User: The target is a GFA family protein from Alphaproteobacteria.

Target sequence: MLVALCHCLECQKRTGGPFGVAAFYPEAAVATAGAATTYRRTGDSGEDITFHFCPTCGSSVFWYPMIKPGMVAIAVGAFADPAFPAPAKQVYTGHRHAWVDLEIGSAPEPTPP

Starting minibinder: GPPVPVVDALDKLREKGVKFSKEEQENYRKRLKEIAELADKHGIPHALIYDEKASSLDEAIESLKKKLEKRIQ

Modelled complex:
């Protein structure tokens, strides 16, 4: 299981916050129930990505990441668990808000990858 | 109701050396679906994962039930 924090502008837009945080699992390891509101966008590679949201509260719940075929990404907030593991890495730091200063993806001493 | 992804414990338990018959895996998947449907009915939480301390399929299922019960109460 990998937990990652993404600063890209699309993640900021999707969450309404300064970044998105997702946990990644093989599709075969995830059972689903219920129905989602979906939003589909075309990624830089020309392939669509479909985001699944709760139709009742609007929360971002899960999607299938183009860069990790066979994986499902679950928005960490969807677990509603403040003890959920911290991100092991962060990406697209060039879009990081200057006031977001997190020690993530440091050398293995404080947080293992 | 809302979408409820539920993460199964099969790979984690296999890493711990636990083995399962086909029937045990199928029953486990059915129980996961039932939990997802119950969570769907109540709307919170929108995603569930077993407790990594679980050492059996039954313990993994019980951990999910406890998390859901906390949110229903």
């Amino acid at each position: 299981m990998l937990v990652a924090l993404c600063h890209c502008l699309e993640c900021q837009k999707r969450t309404g916050g300064p970044f998105g945080v997702a946990a990644f699992y093989p599709e075969a390891a995830v059972a689903t129930a219920g129905a989602a509101t979906t939003y589909r966008r075309t990624g830089d590679s020309g392939e669509d990505i479909t985001f699944h949201f709760c139709p009742t509260c609007g929360s971002s719940v899960f999607w299938y990441p183009m860069i990790k075929p066979g994986m499902v990404a679950i928005a960490v907030g969807a677990f509603a668990d403040p003890a959920f593991p911290a991100p092991a890495k962060q990406v697209y730091t060039g879009h990081r808000h200057a006031w977001v200063d997190l020690e993530i993806g440091s050398a293995p001493e404080p947080t293992p990858p | 109701g809302p979408p409820v992804p539920v993460v199964d414990a099969l790979d984690k338990l296999r890493e711990k050396g636990v083995k399962f018959s086909k029937e045990e895996q199928e029953n486990y998947r059915k129980r996961l679906k039932e939990i997802a449907e119950l969570a769907d009915k109540h709307g919170i939480p929108h995603a569930l994962i077993y407790d990594e301390k679980a050492s059996s399929l039954d313990e993994a299922i019980e951990s999910l039930k406890k998390k859901l019960e906390k949110r229903i109460q």

All structures and outcomes here come from computation, not measurement.

Characterise the effect of the binder mutations Gly1Asn, Glu37Ala and Ile49Phe.

Expert: Strongly unfavourable: predicted binding suffers. In the starting binder, our reference, Gly1 makes a backbone hydrogen bond with target Ala35, Glu37 grazes target Ala33, and loop residue Ile49 rests against target Tyr25 and Phe79. The candidate cannot be placed reliably, so contacts cannot explain the decline.

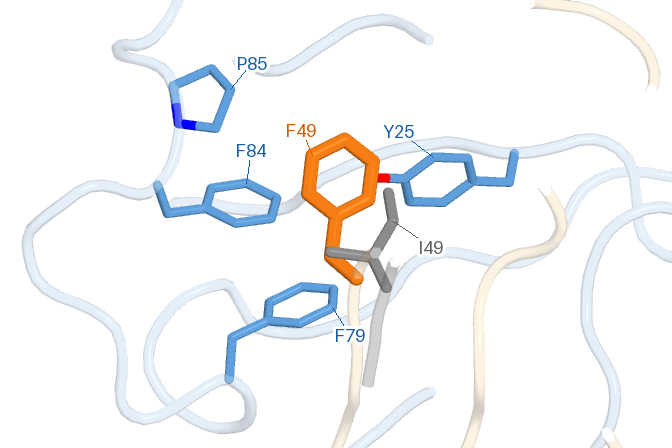
Ile49Phe, old side chain gray and new orange, with target Tyr25, Phe79, Phe84 and Pro85 in blue. Throughout, dashed lines are the polar contacts of just the one model drawn; some don't hold up in repeat predictions, and the text doesn't count them.

User: If we introduce Asp40Ser, should the binder improve?

Expert: Yes, improvement is expected. This second-helix position shifts from target Gly34 to Ala33, which binder Glu37 now also contacts, while binder Pro3 loses target Phe53. A neutral side chain may suit this uncharged patch better than a carboxylate. This becomes the reference.

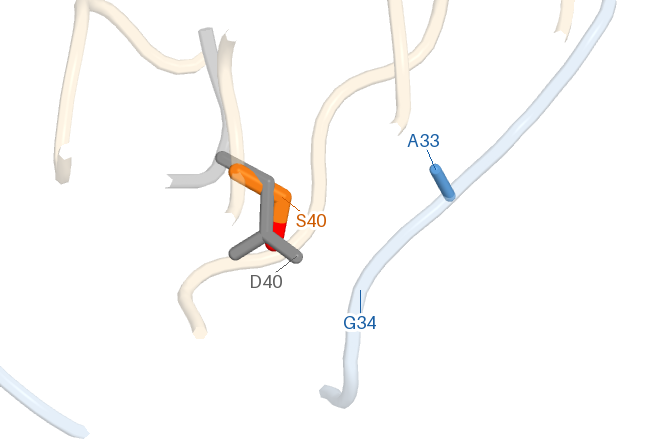
Asp40Ser beside target Ala33 and Gly34.

User: How does Leu32Lys, Glu37His and Ala47Ile rank?

Expert: Far below the reference in predicted binding, with no dependable placement. In the reference, Leu32 and Glu37 face target Ala31 and Ala33, while loop residue Ala47 hydrogen-bonds to target Ala78 and nestles against Phe79. Isoleucine may crowd that spot, but its effect is not isolated.

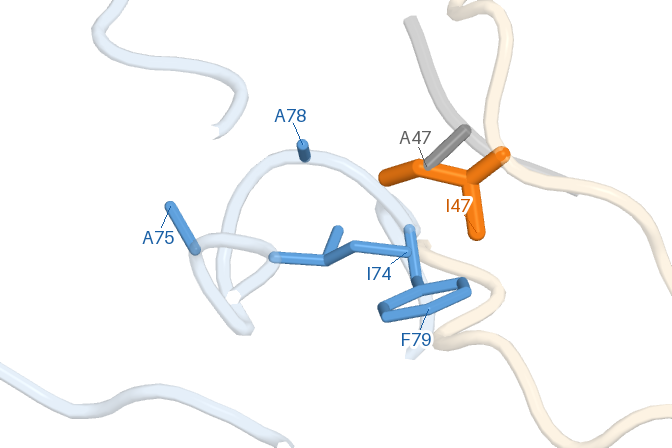
Ala47Ile, overlaid on the reference pose, with target Ile74, Ala75, Ala78 and Phe79.

User: What is the effect of Pro3Val, Ile49Arg and Ala60Ser?

Expert: Favourable: predicted binding improves. Valine has the backbone NH that proline lacks, and Val3 gains a backbone hydrogen bond with target Ala35. Arg49 leaves target Tyr25 and stretches along Phe79, Phe84 and Pro85. Either could help; position 60, in the third helix, makes no lasting contact. All three carry forward.

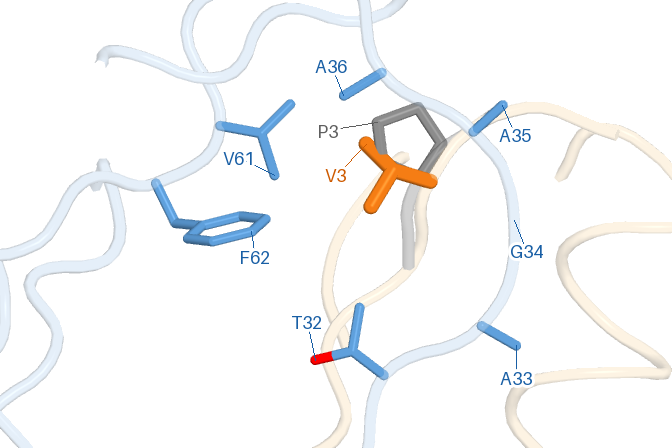
Pro3Val with target Ala35, Ala36, Val61 and Phe62.

User: Should we expect improvement from Ala36Met, Pro45Leu and Arg49Glu?

Expert: No, expect a large decline. Met36 spreads from target Ala33 onto Ala31 and Thr32, and binder Lys33 loses its hydrogen bond to target Thr32. Leu45 only brushes the target. Glu49 hydrogen-bonds to target Tyr25 but abandons Phe84 and Pro85, possibly a poor trade.

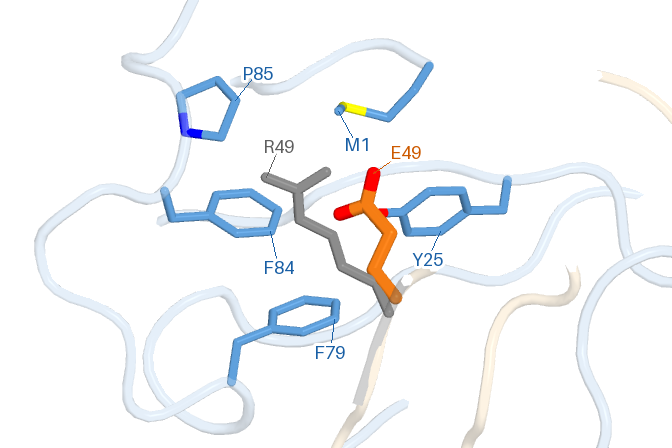
Arg49Glu with target Tyr25, Phe79, Phe84 and Pro85.

User: Where does Glu23Lys, Gln25Glu and Leu32Val rank?

Expert: Above the reference in predicted binding, so it takes over. The contacts offer no clear reason: in the second helix, positions 23 and 25 stay off the target, and 32 still skims target Ala31. Binder Lys33 shifts onto that alanine, and binder Ser40 regains target Ala33.

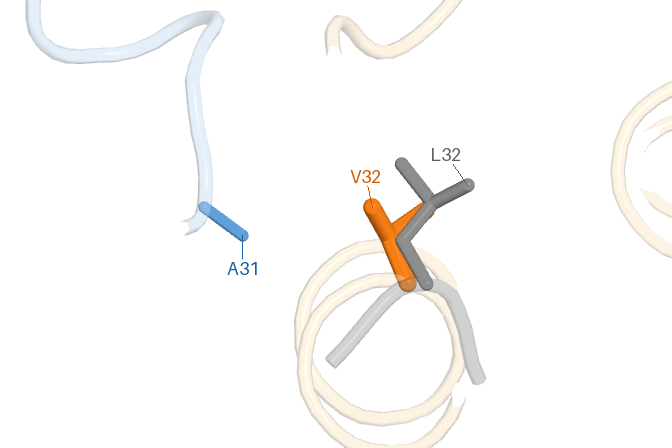
Leu32Val beside target Ala31.

User: Characterise the effect of Lys12Val.

Expert: Neutral: predicted binding is essentially unaltered. Neither side chain steadily reaches the target from this first-helix position. The reference keeps Lys12.

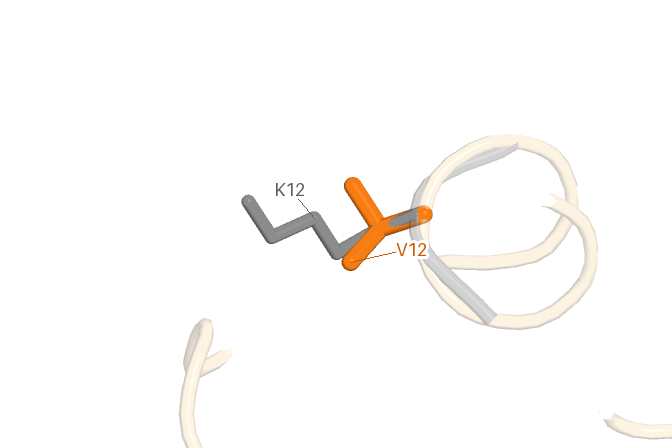
Lys12Val, with no target residue near enough to draw.

User: Would Ser40Thr improve the binder?

Expert: No, expect no meaningful change. Threonine keeps target Ala33 and adds Gly34, suggesting that either small hydroxyl side chain fits. Ser40 stays.

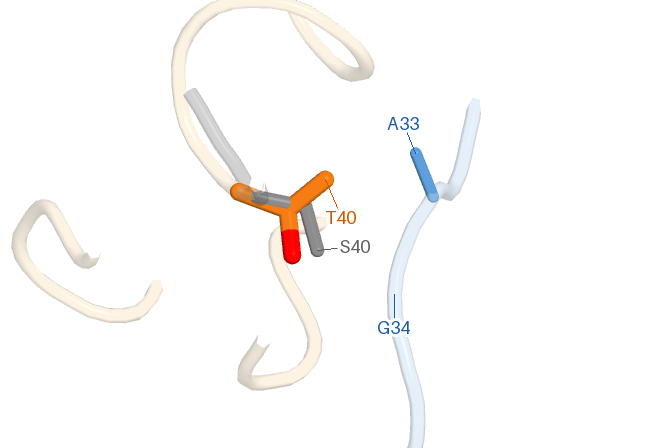
Ser40Thr beside target Ala33 and Gly34.

User: How does Pro5Phe, Asp8Ala and Ala47Ile rank?

Expert: Far below the reference in predicted binding. On the binder's strand, Phe5 loses target Val61 but reaches others, including Val30, Phe62 and Val72. Ala8 still holds target Ala29. Ile47 loses the backbone hydrogen bond to target Ala78, perhaps because its branched side chain forces the backbones apart.

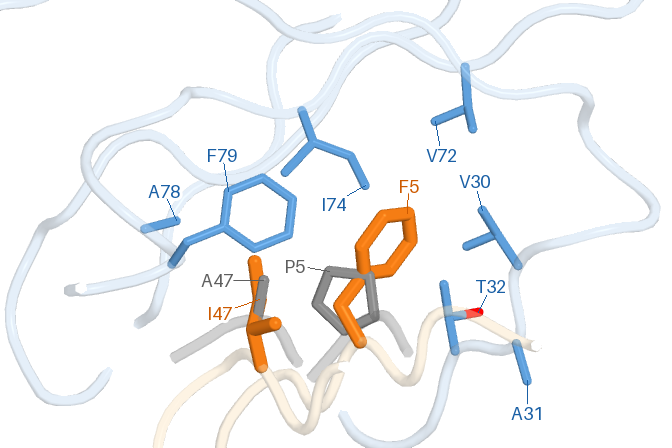
Pro5Phe and Ala47Ile with target Val30, Val72, Ile74, Ala78 and Phe79.

User: What do Pro2Leu, Val3Phe and Arg49Met do?

Expert: Predicted binding suffers greatly. Leu2 moves from target Pro55 to Cys54 and Thr56, Phe3 loses the backbone bond to target Ala35, and Met49 trades target Pro85 for Met1 and Tyr25. Added hydrophobic bulk apparently does not replace backbone pairing.

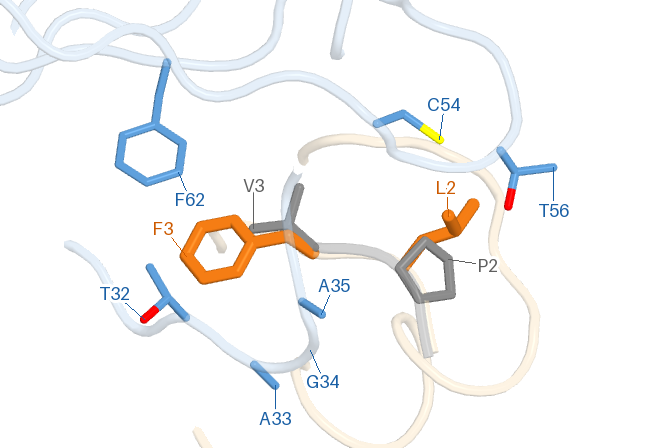
Val3Phe and Pro2Leu with target Ala35, Cys54, Thr56 and Phe62.

User: Should Val3Ile, Asp11Glu and Ser40Asp help?

Expert: No, expect a decline. Ile3 keeps valine's contacts and adds target Gly34, while Glu11 remains peripheral. Asp40 returns a charge beside target Ala33 and Gly34, a plausible cause since the reverse mutation alone is favourable.

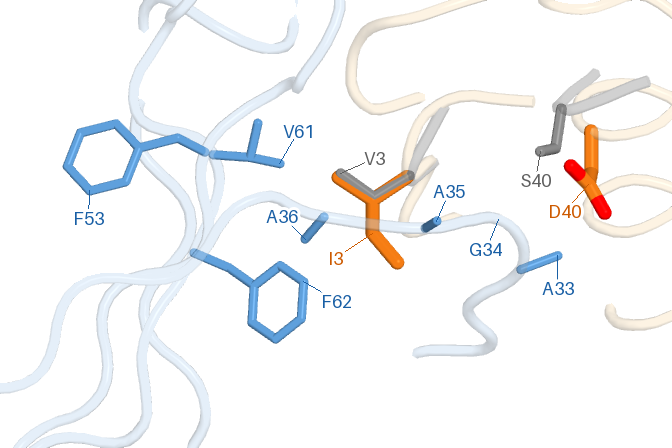
Val3Ile and Ser40Asp with target Ala33, Gly34, Ala35 and Phe62.

User: Where does Pro2Ala, Val7Phe, Ser40Ala and Arg49Asn rank?

Expert: Far below the reference in predicted binding. Both alanines keep their predecessors' contacts. Phe7 reaches beyond target Tyr25 and Phe79 to Val30, Val72 and Ile74, possibly crowding the strand. The shorter Asn49 hydrogen-bonds to target Tyr25 but loses Phe84 and Pro85.

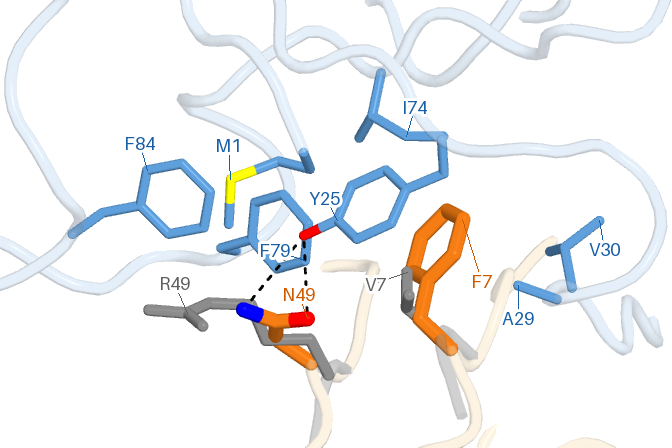
Val7Phe and Arg49Asn with target Tyr25, Val30, Phe79 and Phe84.

User: Characterise Pro2Trp, Asp8Leu and Leu48Gln.

Expert: Strongly unfavourable for predicted binding. Trp2 leaves target Pro55 for Cys54 and Thr56, as leucine does. Leu8 retains target Ala29, and position 48 still just grazes target Phe79. Bulk at position 2 may hurt, but the contacts do not settle it.

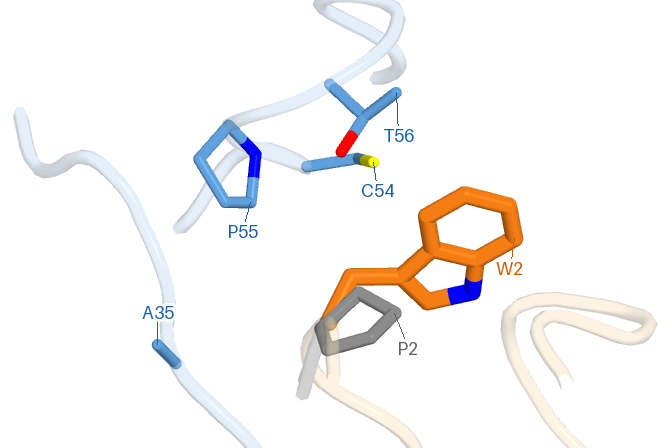
Pro2Trp with target Ala35, Cys54, Pro55 and Thr56.

User: If we introduce Asp8Tyr, Arg29Tyr, Ala36Leu and Ala47Trp, should binding improve?

Expert: No, expect a steep decline. Tyr8 and Trp47 keep their backbone bonds, but Trp47 no longer nestles against target Ala78, and Tyr29 loses a glancing contact with target Ala28. Leu36 covers target Thr32 and, as with methionine, binder Lys33 loses its hydrogen bond there, suggesting crowding. A new salt bridge from binder Arg49 to target Asp81 does not rescue the candidate.

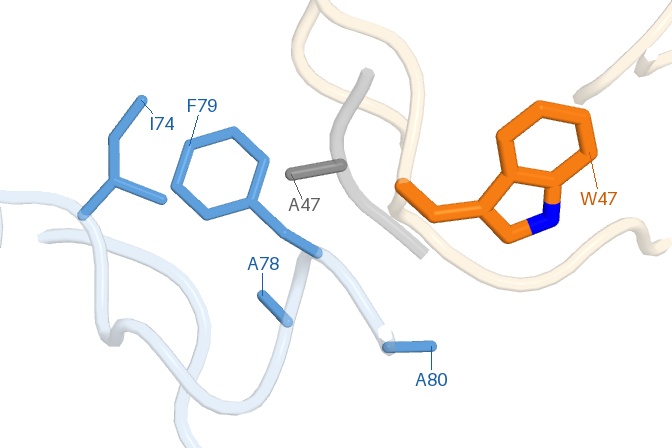
Ala47Trp with target Ile74, Ala78, Phe79 and Ala80.

User: How does Glu26Lys, Glu37Leu, Ile44Val and Pro45Ala rank?

Expert: Above the reference in predicted binding, and all four carry forward. Leu37 keeps glutamate's contact with target Ala33, whose methyl group may prefer a nonpolar neighbour. Positions 26 and 44 stay off the target, Ala45 gives up target Cys54, and binder Pro5 regains target Phe62. No single mutation can be credited.

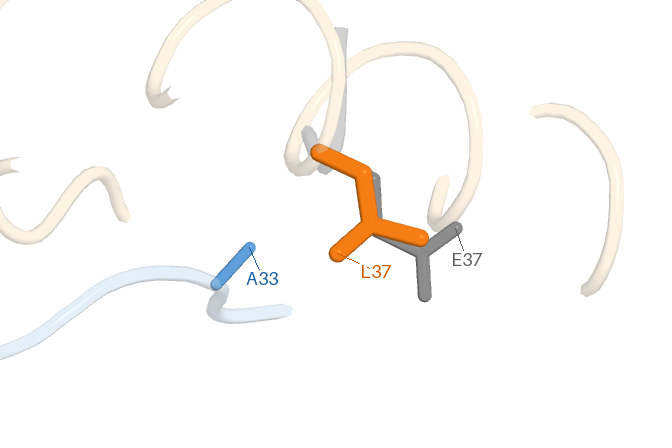
Glu37Leu beside target Ala33.

User: What is the effect of Val4Ile?

Expert: Strongly unfavourable: predicted binding suffers. Val4 pairs its backbone with target Ala33. Ile4 loses that bond and instead meets target Val30, Thr32, Phe62 and Ile74. The last two are partners of binder Pro5 in the reference, so the strand may have slipped.

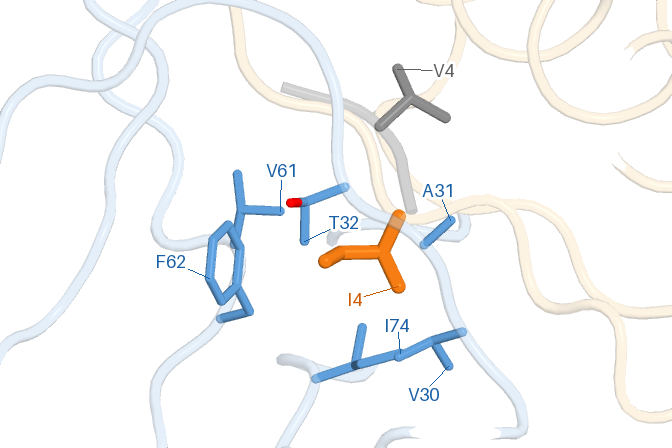
Val4Ile, with the old binder overlaid on the new pose, near target Val30, Thr32, Phe62 and Ile74.

User: Should we expect improvement from Val7Phe, Asp8Glu and Leu48Phe?

Expert: No, expect a large decline. The binder shifts: Phe7 leaves target Tyr25 and Phe79 and takes over position 8's backbone bond to target Ala29, while Glu8 moves to target Tyr25. Binder Gly1 and Val3 lose their bonds to target Ala35, again suggesting a strand out of register. Phe48 stays marginal.

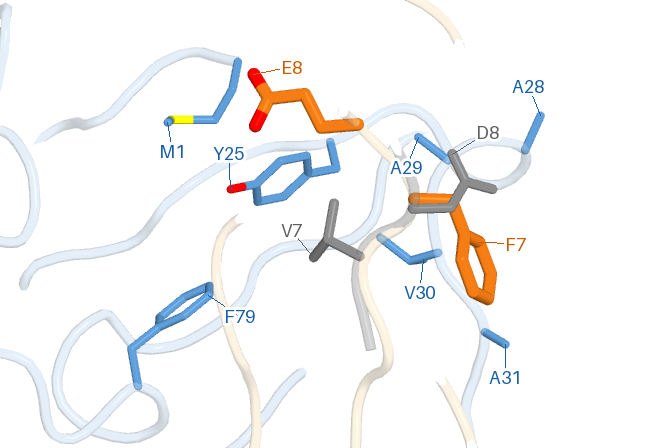
Val7Phe and Asp8Glu with target Tyr25, Ala29, Val30 and Ala31.

User: Which design is best overall, and what does this target want?

Expert: The current reference, predicted to bind far better than the start: GPVVPVVDALDKLREKGVKFSKKEEKNYRKRVKEIALLASKHGVAHALRYDEKASSLDESIESLKKKLEKRIQ

It carries Pro3Val, Glu23Lys, Gln25Glu, Glu26Lys, Leu32Val, Glu37Leu, Asp40Ser, Ile44Val, Pro45Ala, Ile49Arg and Ala60Ser.

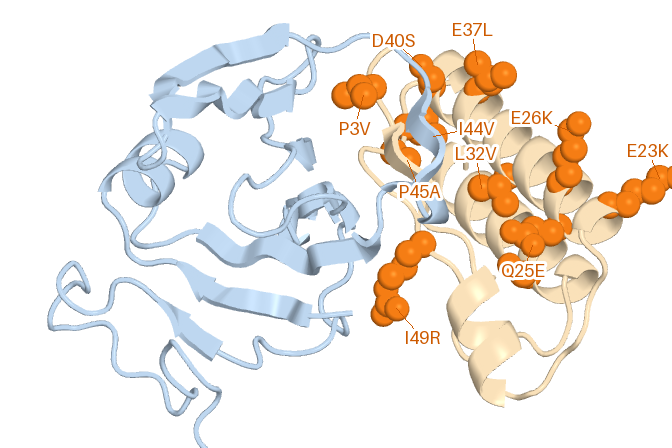
The final complex, target pale blue and binder pale orange, with mutated side chains as orange spheres.

The predictions favour backbone pairing of binder positions 1, 3, 4, 6 and 8 along the target's alanine-rich stretch from Ala29 to Ala35. Compact side chains suit this binder segment: Val3, Pro5 and Val7 cover hydrophobic surface, and Val4 does not tolerate even isoleucine.

In the binder's second helix, they favour Lys33 bonding to target Thr32, a small Ala36, and uncharged residues over target Ala33: leucine at 37 and serine or threonine at 40. In the following loop, His46 lies against target Cys54 and Cys57, small Ala47 pairs with target Ala78, and long Arg49 spans target Phe79 and Phe84.

They disfavour Ile4 and Asp40 in the binder most directly. Bulky replacements at 2, 5, 7, 36 and 47, an aromatic at 3, and replacing Arg49 also look worth avoiding, though that evidence comes only from combined mutations.